The target is S-adenosylmethionine decarboxylase proenzyme: MNALGKHLILELKDCDAILLDNLDFIRESMLHAASSTGATVIGDTFHKFSPQGVTGVVAIAESHLCIHTWPEYEYAAADIFTCGESFDPNDAADEIIERLKSKTPSKTELIRGILPHLTEIPTY

The starting antibody Fv, numbered sequentially along each chain: VH: QVQLQQSAAELARPGASVKMSCKASGYDFTDYILHWVKQRPGQGLEWIGYIDPDMGDTEYNQNFKDKTTLTADKSSSTAYMQLNSLTSEDSAVYYCARYDFYYGKEYWGQGTLVTVSA VL: DIVLTQSPASLAVSLGQRATISCRASESLLLGRTNFLNWFQQTPGQPPKLLIYGNSRLQSGVPARFSGSGSGTDFSLNIHPMEEDDTAMYFCQQILKDRRTFGGGTKLEIK

This is the structural model for those sequences.
């Protein structure tokens, strides 16, 4: 079955709350996870919330990475969407898990863009 | 090597303004928040505020909100702090700082001494 | 703002003995299971140096004789054994709120 992309959904449980509330750390970690695992980073935007938490997006040539943190629950929700085969979202996910020190992570893979006519057009 | 180089000491009269600088090198200036901290001689540390150089977002200690303006110039990788309406209570060393909890390091400028005398 | 009250303001400790510096917060610094409190050391003429973050995490290059204890509103920095290089000012800092605050400081000296 041909599909346009993979969407990896991360539940990052039992993280380090200090790291989750650190804008600089979250931004650096997401950028490094994208760039060091083969993605071409196009841009990013990150914001710190009051009283706590960070949200952000990294745009890559292959699509994007997103994160939102809840330091008060030691939890972050992240996702990695990619349409390319040169970038394995599992590699980026594993780095994010390690950097945030998630002790109870889970991953769910969703296949996106399952369309009836994809077999008529070459995929790249 | 990450470095924060601060501008030279300032001598000012009451009621004047001063603007000091913190030049960053060794890292991408727009990727990290810079904090500013005041310390009067022989006394404790007082957090002034921070600036995120990427978007120019700032947050201030309530006691400094009307006293202080934080700005950043991306092209020179330099953050600025302006102090207005100086009094003798503004005589202090002022530090800029960047924190890095992941690598277990923090980076401080060397401090800028401000002396306010009549 | 969160007020941090350090005690004592000054402390003299013999070489090899234990120094204990207290920091009390005006409201709890505990978020989930983590205390958002840091400890700094400052020697004269130098900028502050981070010793401990999150009250339990020792910074790289900081000797194991430094440790943090306590939770919620009551925290202590322990130094054991006391050495000559430990003569300095010590500050606690809360990072729970964006409007960060420091304690008033404790001067530690060799007796």
């Amino acid at each position: 079955m041909n599909a346009l992309g993979k969407h990896l959904i991360l539940e990052l449980k039992d993280c380090d709350a200090i790291l989750l509330d650190n804008l600089d750390f979250i931004r650096e970690s997401m950028l490094h996870a994208a760039s060091s695992t083969g993605a071409t980073v196009i841009g990013d935007t990150f914001h710190k919330f009051s009283p706590q938490g960070v949200t952000g997006v990294v745009a890559i040539a292959e699509s994007h990475l997103c994160i939102h943190t809840w330091p008060e629950y030691e939890y972050a929700a992240a996702d990695i969407f990619t349409c390319g085969e040169s970038f394995d979202p599992n590699d980026a996910a594993d780095e994010i898990i390690e950097r945030l020190k998630s002790k109870t992570p889970s991953k769910t893979e969703l296949i996106r863009g399952i369309l009836p006519h994809l077999t008529e057009i070459p995929t790249y | 090597q990450v470095q924060l180089q601060q501008s030279a000491a300032e001598l000012a009269r009451p009621g004047a303004s001063v603007k000091m600088s913190c030049k960053a090198s060794g890292y991408d200036f727009t990727d990290y928040i810079l904090h500013w901290v005041k310390q009067r001689p022989g006394q404790g540390l007082e957090w002034i505020g921070y600036i995120d150089p990427d978007m120019g977002d700032t947050e201030y200690n309530q006691n400094f909100k009307d006293k202080t303006t934080l700005t950043a110039d991306k092209s020179s990788s330099t953050a600025y702090m302006q102090l207005n309406s100086l009094t003798s209570e503004d005589s202090a060393v002022y530090y800029c700082a960047r924190y890095d909890f992941y690598y277990g390091k923090e980076y401080w400028g060397q401090g800028t001494l401000v002396t306010v005398s009549a | 703002d969160i007020v941090l009250t350090q005690s004592p303001a000054s402390l003299a400790v013999s070489l090899g003995q234990r120094a204990t510096i207290s920091c009390r917060a005006s409201e709890s610094l505990l978020l989930g299971r983590t205390n958002f409190l840091n400890w700094f050391q400052q020697t004269p003429g130098q900028p502050p140096k981070l010793l401990i973050y999150g009250n339990s995490r020792l910074q790289s290059g900081v000797p194991a004789r430094f440790s943090g204890s306590g939770s919620g509103t009551d925290f202590s920095l322990n130094i054991h054994p006391m050495e000559e290089d430990d003569t300095a000012m010590y500050f606690c800092q809360q990072i729970l709120k964006d409007r960060r605050t420091f304690g008033g400081g404790t001067k530690l000296e060799i007796k």

All structures and changes in binding described here come from computation, not from measurement.

## Mutant 1

Heavy-chain Y99E replaces a CDR-H3 tyrosine that only grazes target Asp24. The substitution is computed to be favorable, and this mutant becomes the reference. Glu99 makes only light contact with target Asn22, but heavy-chain Tyr102 now reaches target Leu19. The benefit may be indirect, with a smaller side chain letting the loop settle.

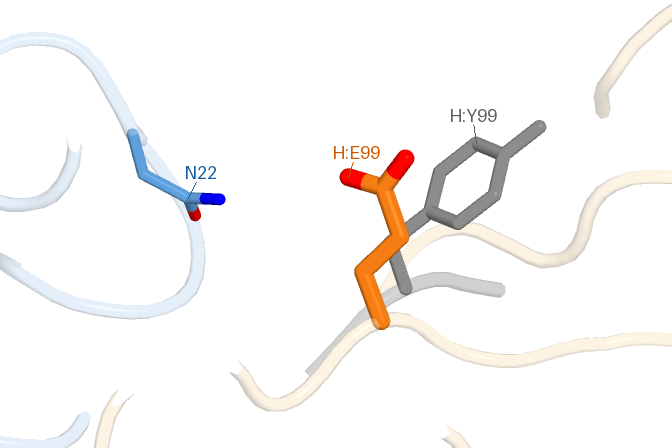
Heavy-chain Y99E beside target Asn22, with the old side chain gray, the new one orange and target residues blue. In every panel, a dashed line is a polar contact in that particular model; the description keeps to bonds found in a majority of the models.

## Mutant 2

In the reference, heavy-chain Asp31 forms a salt bridge with target Arg27, and D31F puts an aromatic ring in its place. Computed binding goes down. The complex can no longer be modelled with confidence; the lost charge pair or the bulk of the ring could be responsible.

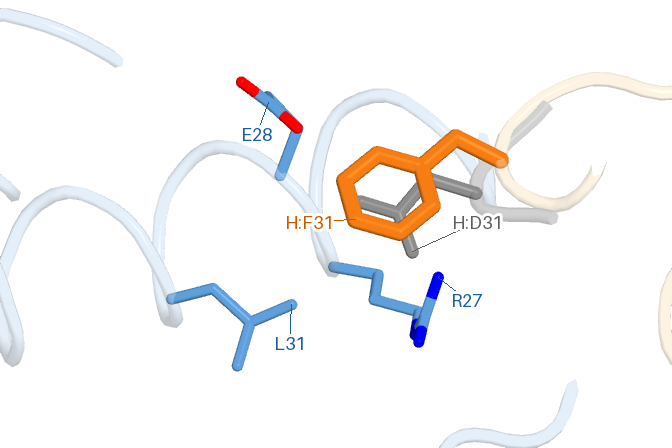
Heavy-chain D31F with target Arg27, Glu28 and Leu31.

## Mutant 3

Heavy-chain I33K and Y102A come together. Ile33 rests against target Asp24 and hydrogen-bonds to it through the backbone, while Tyr102 lies against target Leu19, Phe25, Arg99 and Lys101. The pair ranks worse, with no reliable placement of the antibody. Alanine cannot cover the surface that the ring did, a plausible cause, though the lysine may contribute.

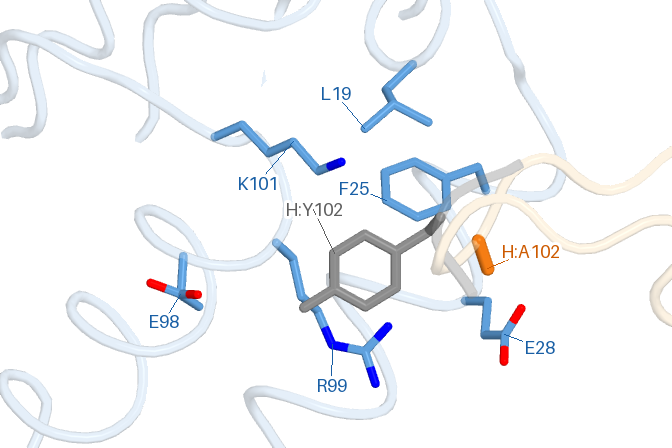
Heavy-chain Y102A with target Leu19, Phe25, Arg99 and Lys101.

## Mutant 4

This mutant combines heavy-chain T30I and Y32F with light-chain T34V and Y53V. Heavy-chain Thr30 brushes target Arg27, and Tyr32 leans on target Asp24. Light-chain Thr34 contacts target Ala17 and Ile18 and hydrogen-bonds to Glu74; framework Tyr53 contacts target Ile18 and hydrogen-bonds to Lys101.

The set is predicted to be severely damaging, and the binding geometry becomes uncertain. Every substitution removes a hydroxyl, so lost hydrogen bonds are a reasonable suspect.

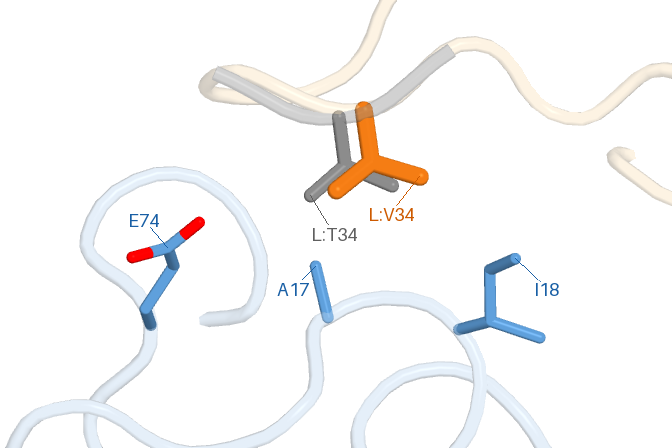
Light-chain T34V with target Ala17, Ile18 and Glu74.

## Mutant 5

Here the substitutions are heavy-chain Y32K, I33F and F101L, plus light-chain G32A. Heavy-chain Tyr32 and Ile33 both sit against target Asp24, and Phe101 against target Ile18. Light-chain Gly32 hardly reaches target Glu72. The mutant is predicted to bind much more tightly and takes over as the reference.

Heavy-chain Lys32 forms salt bridges with target Asp24 and Glu28. Phe33 keeps the backbone hydrogen bond and adds contact with target Leu23, while Leu101 shifts to target Leu19, Asn22 and Phe25. Heavy-chain Tyr102 gives up target Leu19 and Phe25 and gains Glu98. Light-chain Ala32 meets target Glu72 and Glu74. A positive charge facing an acidic helix and better nonpolar packing probably both help, but their shares cannot be separated.

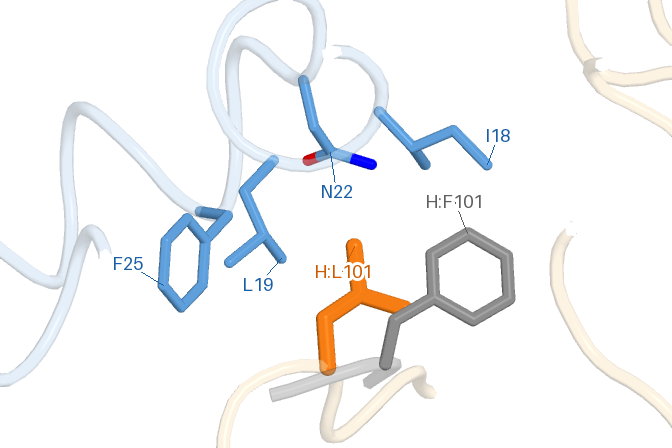
Heavy-chain F101L with target Ile18, Leu19, Asn22 and Phe25.

## Mutant 6

Heavy-chain Asp31 now sits near the like charge of target Glu28, and D31L removes that carboxylate. The substitution is predicted to be tolerated, with no clear change, so the reference stays. Leu31 lies against target Glu28, but any relief of repulsion seems to count for little. Unlike D31F earlier, this substitution has no salt bridge to break.

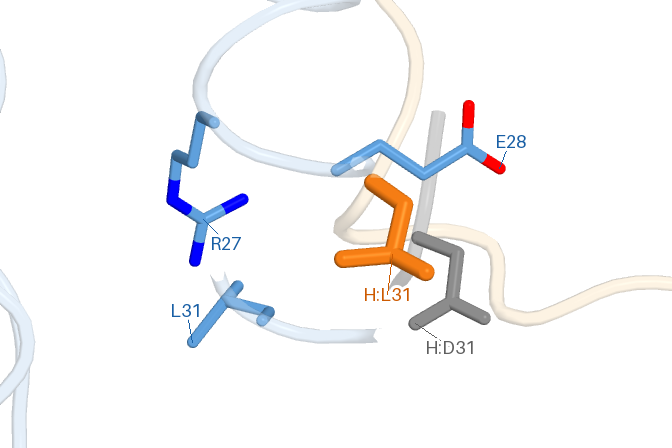
Heavy-chain D31L with target Arg27, Glu28 and Leu31.

## Mutant 7

Heavy-chain Y50E alters a CDR-H2 residue in marginal contact with target Leu23. Computed binding is essentially unchanged, and the substitution is not kept. Glu50 finds no lasting partner on the target, suggesting that this position contributes little with either side chain.

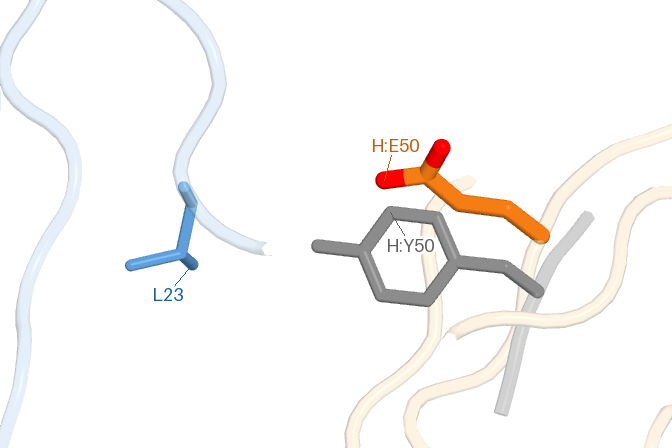
Heavy-chain Y50E near target Leu23.

## Mutant 8

Heavy-chain Y102F accompanies light-chain L31N, F36G and I95E. Heavy-chain Tyr102 hydrogen-bonds to target Glu98 and contacts Arg99. In the light chain, Leu31 nestles against target Gln52, Pro71 and Glu72, Phe36 covers target Ala17, Ile18 and Asp21, and Ile95 also touches target Ile18.

The mutant ranks far worse and yields no trustworthy model. Stripping nonpolar side chains from around target Ile18 and Pro71 is the likeliest explanation, although the missing tyrosine hydroxyl may matter too.

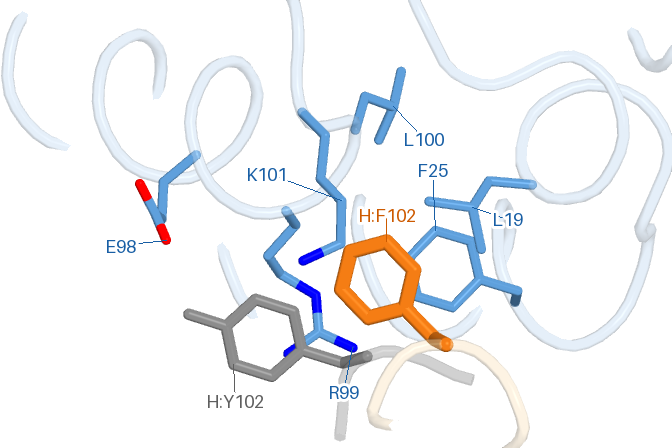
Heavy-chain Y102F, laid onto the reference pose, with target Phe25, Glu98 and Arg99.

## Mutant 9

Light-chain T34K and N35L change neighbors in CDR-L1. Thr34 rests on target Ile18, which Asn35 only skims. Computed binding drops sharply, and the arrangement of the complex is left in doubt. A long, charged lysine may fit poorly beside the isoleucine, or the loop may need its asparagine to hold its shape.

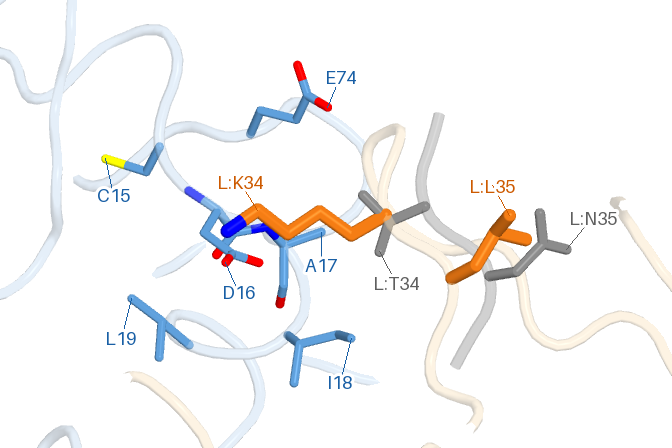
Light-chain T34K and N35L, superposed on the reference pose, with target Ala17, Ile18 and Glu74.

## Mutant 10

The light chain receives L31V, R33L, T34L and D98E. Leu31 contacts target Gln52, Pro71 and Glu72, and Thr34 contacts target Ile18. Arg33 forms a salt bridge with target Glu74, as Asp98 does with target Lys48.

The combination is computed to be strongly unfavorable, with no dependable docking. Leucine cannot replace the arginine's charge, and the other substitutions alter side-chain reach, so several losses may add up.

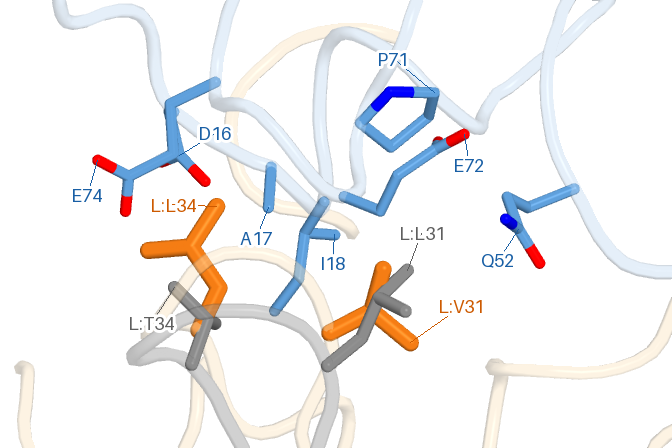
Light-chain L31V and T34L, overlaid on the reference pose, with target Ile18, Gln52, Pro71 and Glu72.

## Mutant 11

Heavy-chain Y102K joins light-chain L31F, Y53S and L96V. Heavy-chain Tyr102 engages target Glu98 and Arg99. Light-chain Leu31 sits by target Gln52, Pro71 and Glu72, Tyr53 touches target Ile18, and Leu96 just reaches target Asp21.

This mutant is predicted to bind far more weakly, and its position on the target is unresolved. Losing both tyrosine rings could explain that, as could crowding from the new phenylalanine.

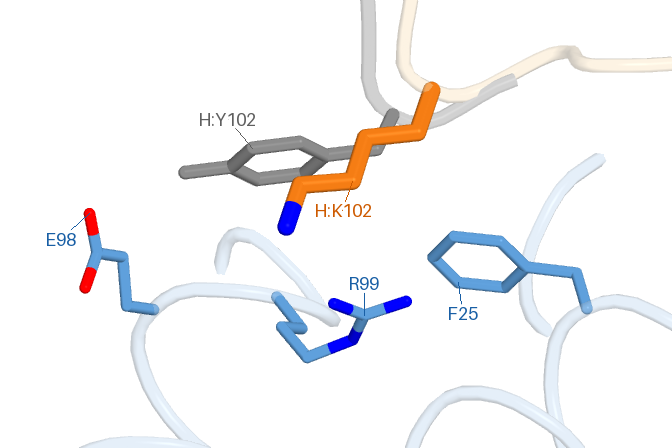
Heavy-chain Y102K with target Phe25, Glu98 and Arg99.

## Mutant 12

Light-chain T34S trims the threonine lying against target Ile18, while light-chain L96R replaces the CDR-L3 leucine at the fringe of target Asp21. The pair is predicted to be advantageous and becomes the reference.

Ser34 retains the contact with target Ile18, although light-chain Ile95 loses its own. Arg96 forms a salt bridge with target Asp21 and hydrogen-bonds to target Gln52 and the Pro51 backbone. Its long, multivalent side chain is the likelier source of the gain, though neither substitution is tested alone.

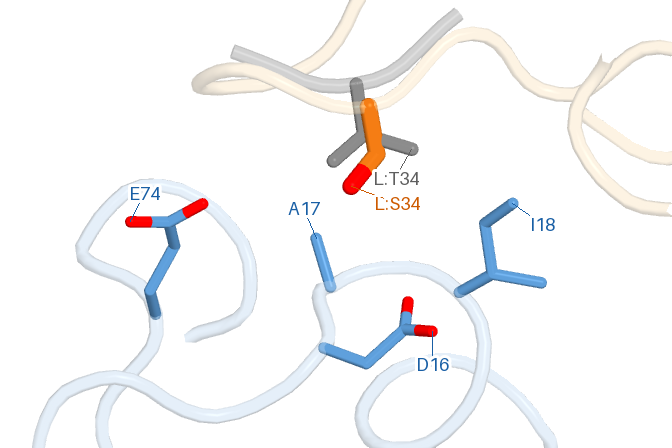
Light-chain T34S with target Asp16, Ala17, Ile18 and Glu74.

## Mutant 13

Light-chain D98W exchanges the aspartate paired with target Lys48 for tryptophan. Computed binding falls steeply, and no convincing complex emerges. The position seems to need a compact acid: tryptophan loses the charge and adds bulk, and even glutamate appeared only in a mutant that ranked far worse.

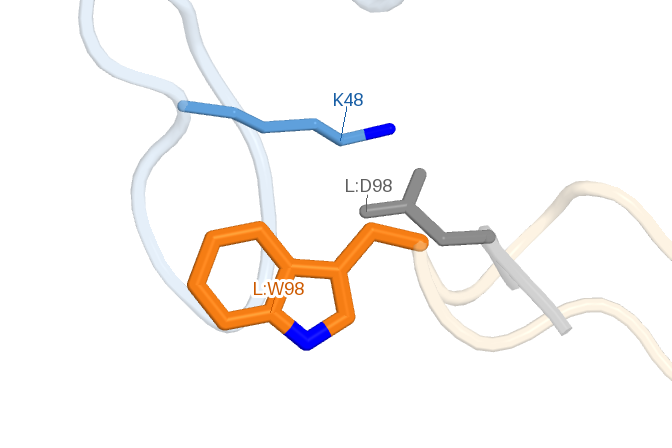
Light-chain D98W beside target Lys48.

## Mutant 14

Heavy-chain D31L returns, with heavy-chain D54K and M55E and light-chain Q59G. Heavy-chain Asp31 now only grazes target Asp24, Arg27 and Glu28. Asp54 forms a salt bridge with target Arg27 but lies close to the like charge of Asp44. Neither heavy-chain Met55 nor light-chain Gln59 has a stable target contact. The mutant ranks better, and all its substitutions pass into the reference.

Heavy-chain Lys54 pairs with target Asp44 while lying along Arg27, and heavy-chain Leu31 meets target Glu28. Heavy-chain Tyr102 regains target Leu19, Phe25 and Lys101. Against that, heavy-chain Glu55 brings another acid near target Asp44, and Lys32 loses its bridge to target Asp24. Light-chain Gly59 stays clear of the target. Since D31L alone made no difference earlier, the charge reversal at heavy-chain 54 is an attractive, unproven explanation.

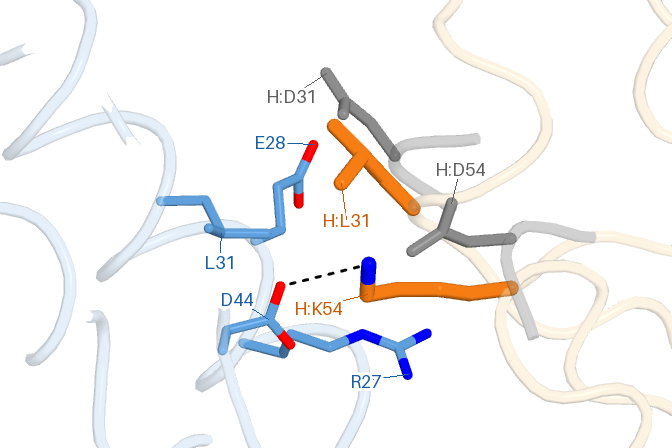
Heavy-chain D31L and D54K with target Arg27, Glu28 and Asp44.

## Mutant 15

Heavy-chain E55V and Y103R are combined with light-chain R33P and G54P. Heavy-chain Glu55 is near target Asp44, and Tyr103 skims target Arg99. Light-chain Arg33 bridges target Asp14 and Glu74, while Gly54 brushes target Ile18. The result is computed to be highly unfavorable.

Neither new heavy-chain residue holds on to the target. Light-chain Pro54 touches target Ile18 and Pro33 touches target Glu74, but the salt bridges are gone, and light-chain Ala32 and Phe36 lose contacts. Those losses, perhaps with proline distorting CDR-L1, appear to outweigh any relief of repulsion.

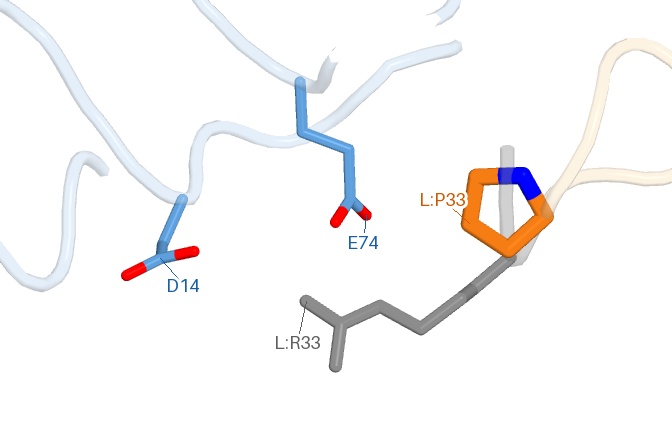
Light-chain R33P with target Asp14 and Glu74.

## Mutant 16

This mutant carries heavy-chain L31S and F33L with light-chain F36Y and G54D. Heavy-chain Leu31 contacts target Glu28, and Phe33 contacts target Leu23 and Asp24. Light-chain Phe36 covers target Ala17, Ile18 and Asp21, with Gly54 at the edge of target Ile18. The set ranks much worse.

The antibody shifts on the target. Light-chain Tyr36 gains hydrogen bonds to target Asp21 and the Ala17 backbone, but Asp54 presses a charge against target Ile18. Heavy-chain Ser31 makes only faint contact, and Leu33 misses target Leu23. Heavy-chain Tyr102 loses its hydrogen bond to target Glu98, and light-chain Arg33 its bridge to target Asp14. The new bonds apparently cannot make up for the disturbed fit.

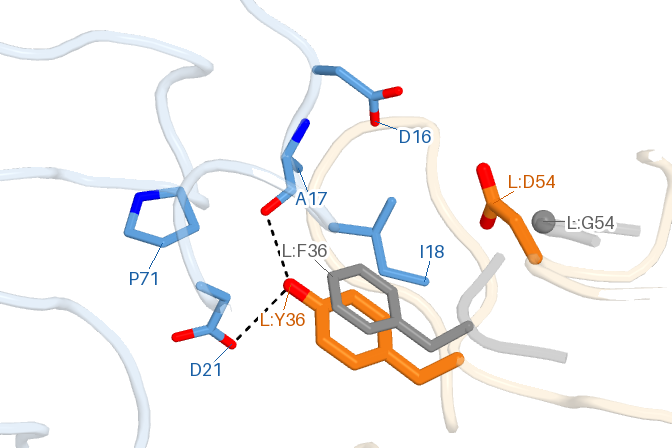
Light-chain F36Y and G54D with target Ala17, Ile18 and Asp21.

## What the predictions favor

Mutant 14 is the best design, predicted to bind far more tightly than the start and with a confidently modelled interface. It carries heavy-chain D31L, Y32K, I33F, D54K, M55E, Y99E and F101L, and light-chain G32A, T34S, L96R and Q59G.

Its sequence is: VH: QVQLQQSAAELARPGASVKMSCKASGYDFTLKFLHWVKQRPGQGLEWIGYIDPKEGDTEYNQNFKDKTTLTADKSSSTAYMQLNSLTSEDSAVYYCAREDLYYGKEYWGQGTLVTVSA VL: DIVLTQSPASLAVSLGQRATISCRASESLLLARSNFLNWFQQTPGQPPKLLIYGNSRLGSGVPARFSGSGSGTDFSLNIHPMEEDDTAMYFCQQIRKDRRTFGGGTKLEIK

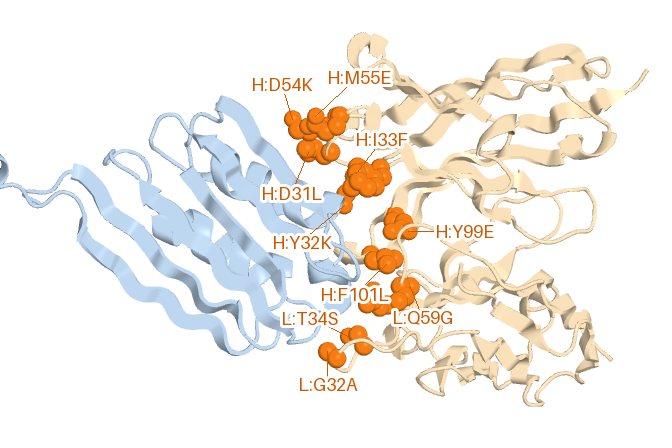
The final complex, target pale blue and antibody pale orange, with side chains that differ from the start as orange spheres.

The predictions favor positive charges facing this target's acids: heavy-chain Lys32 for Glu28, heavy-chain Lys54 for Asp44, light-chain Arg33 for Asp14 and Glu74, light-chain Arg57 for Asp16, and light-chain Arg96 for Asp21. Aspartates at heavy-chain 52 and light-chain 98 answer target Arg27 and Lys48.

Between these pairs, the models favor aromatic or nonpolar packing: heavy-chain Phe33 at target Leu23, heavy-chain Tyr102 across target Leu19, Phe25 and Arg99, light-chain Leu31 at target Pro71, and light-chain Phe36 at target Ile18. Light-chain 34 appears to suit a small hydroxyl side chain.

They argue against bulk in place of light-chain Asp98 and, less firmly because those substitutions came in groups, against removing the heavy-chain Tyr102 ring, adding charge beside target Ile18, or giving up the light-chain Arg33 salt bridges.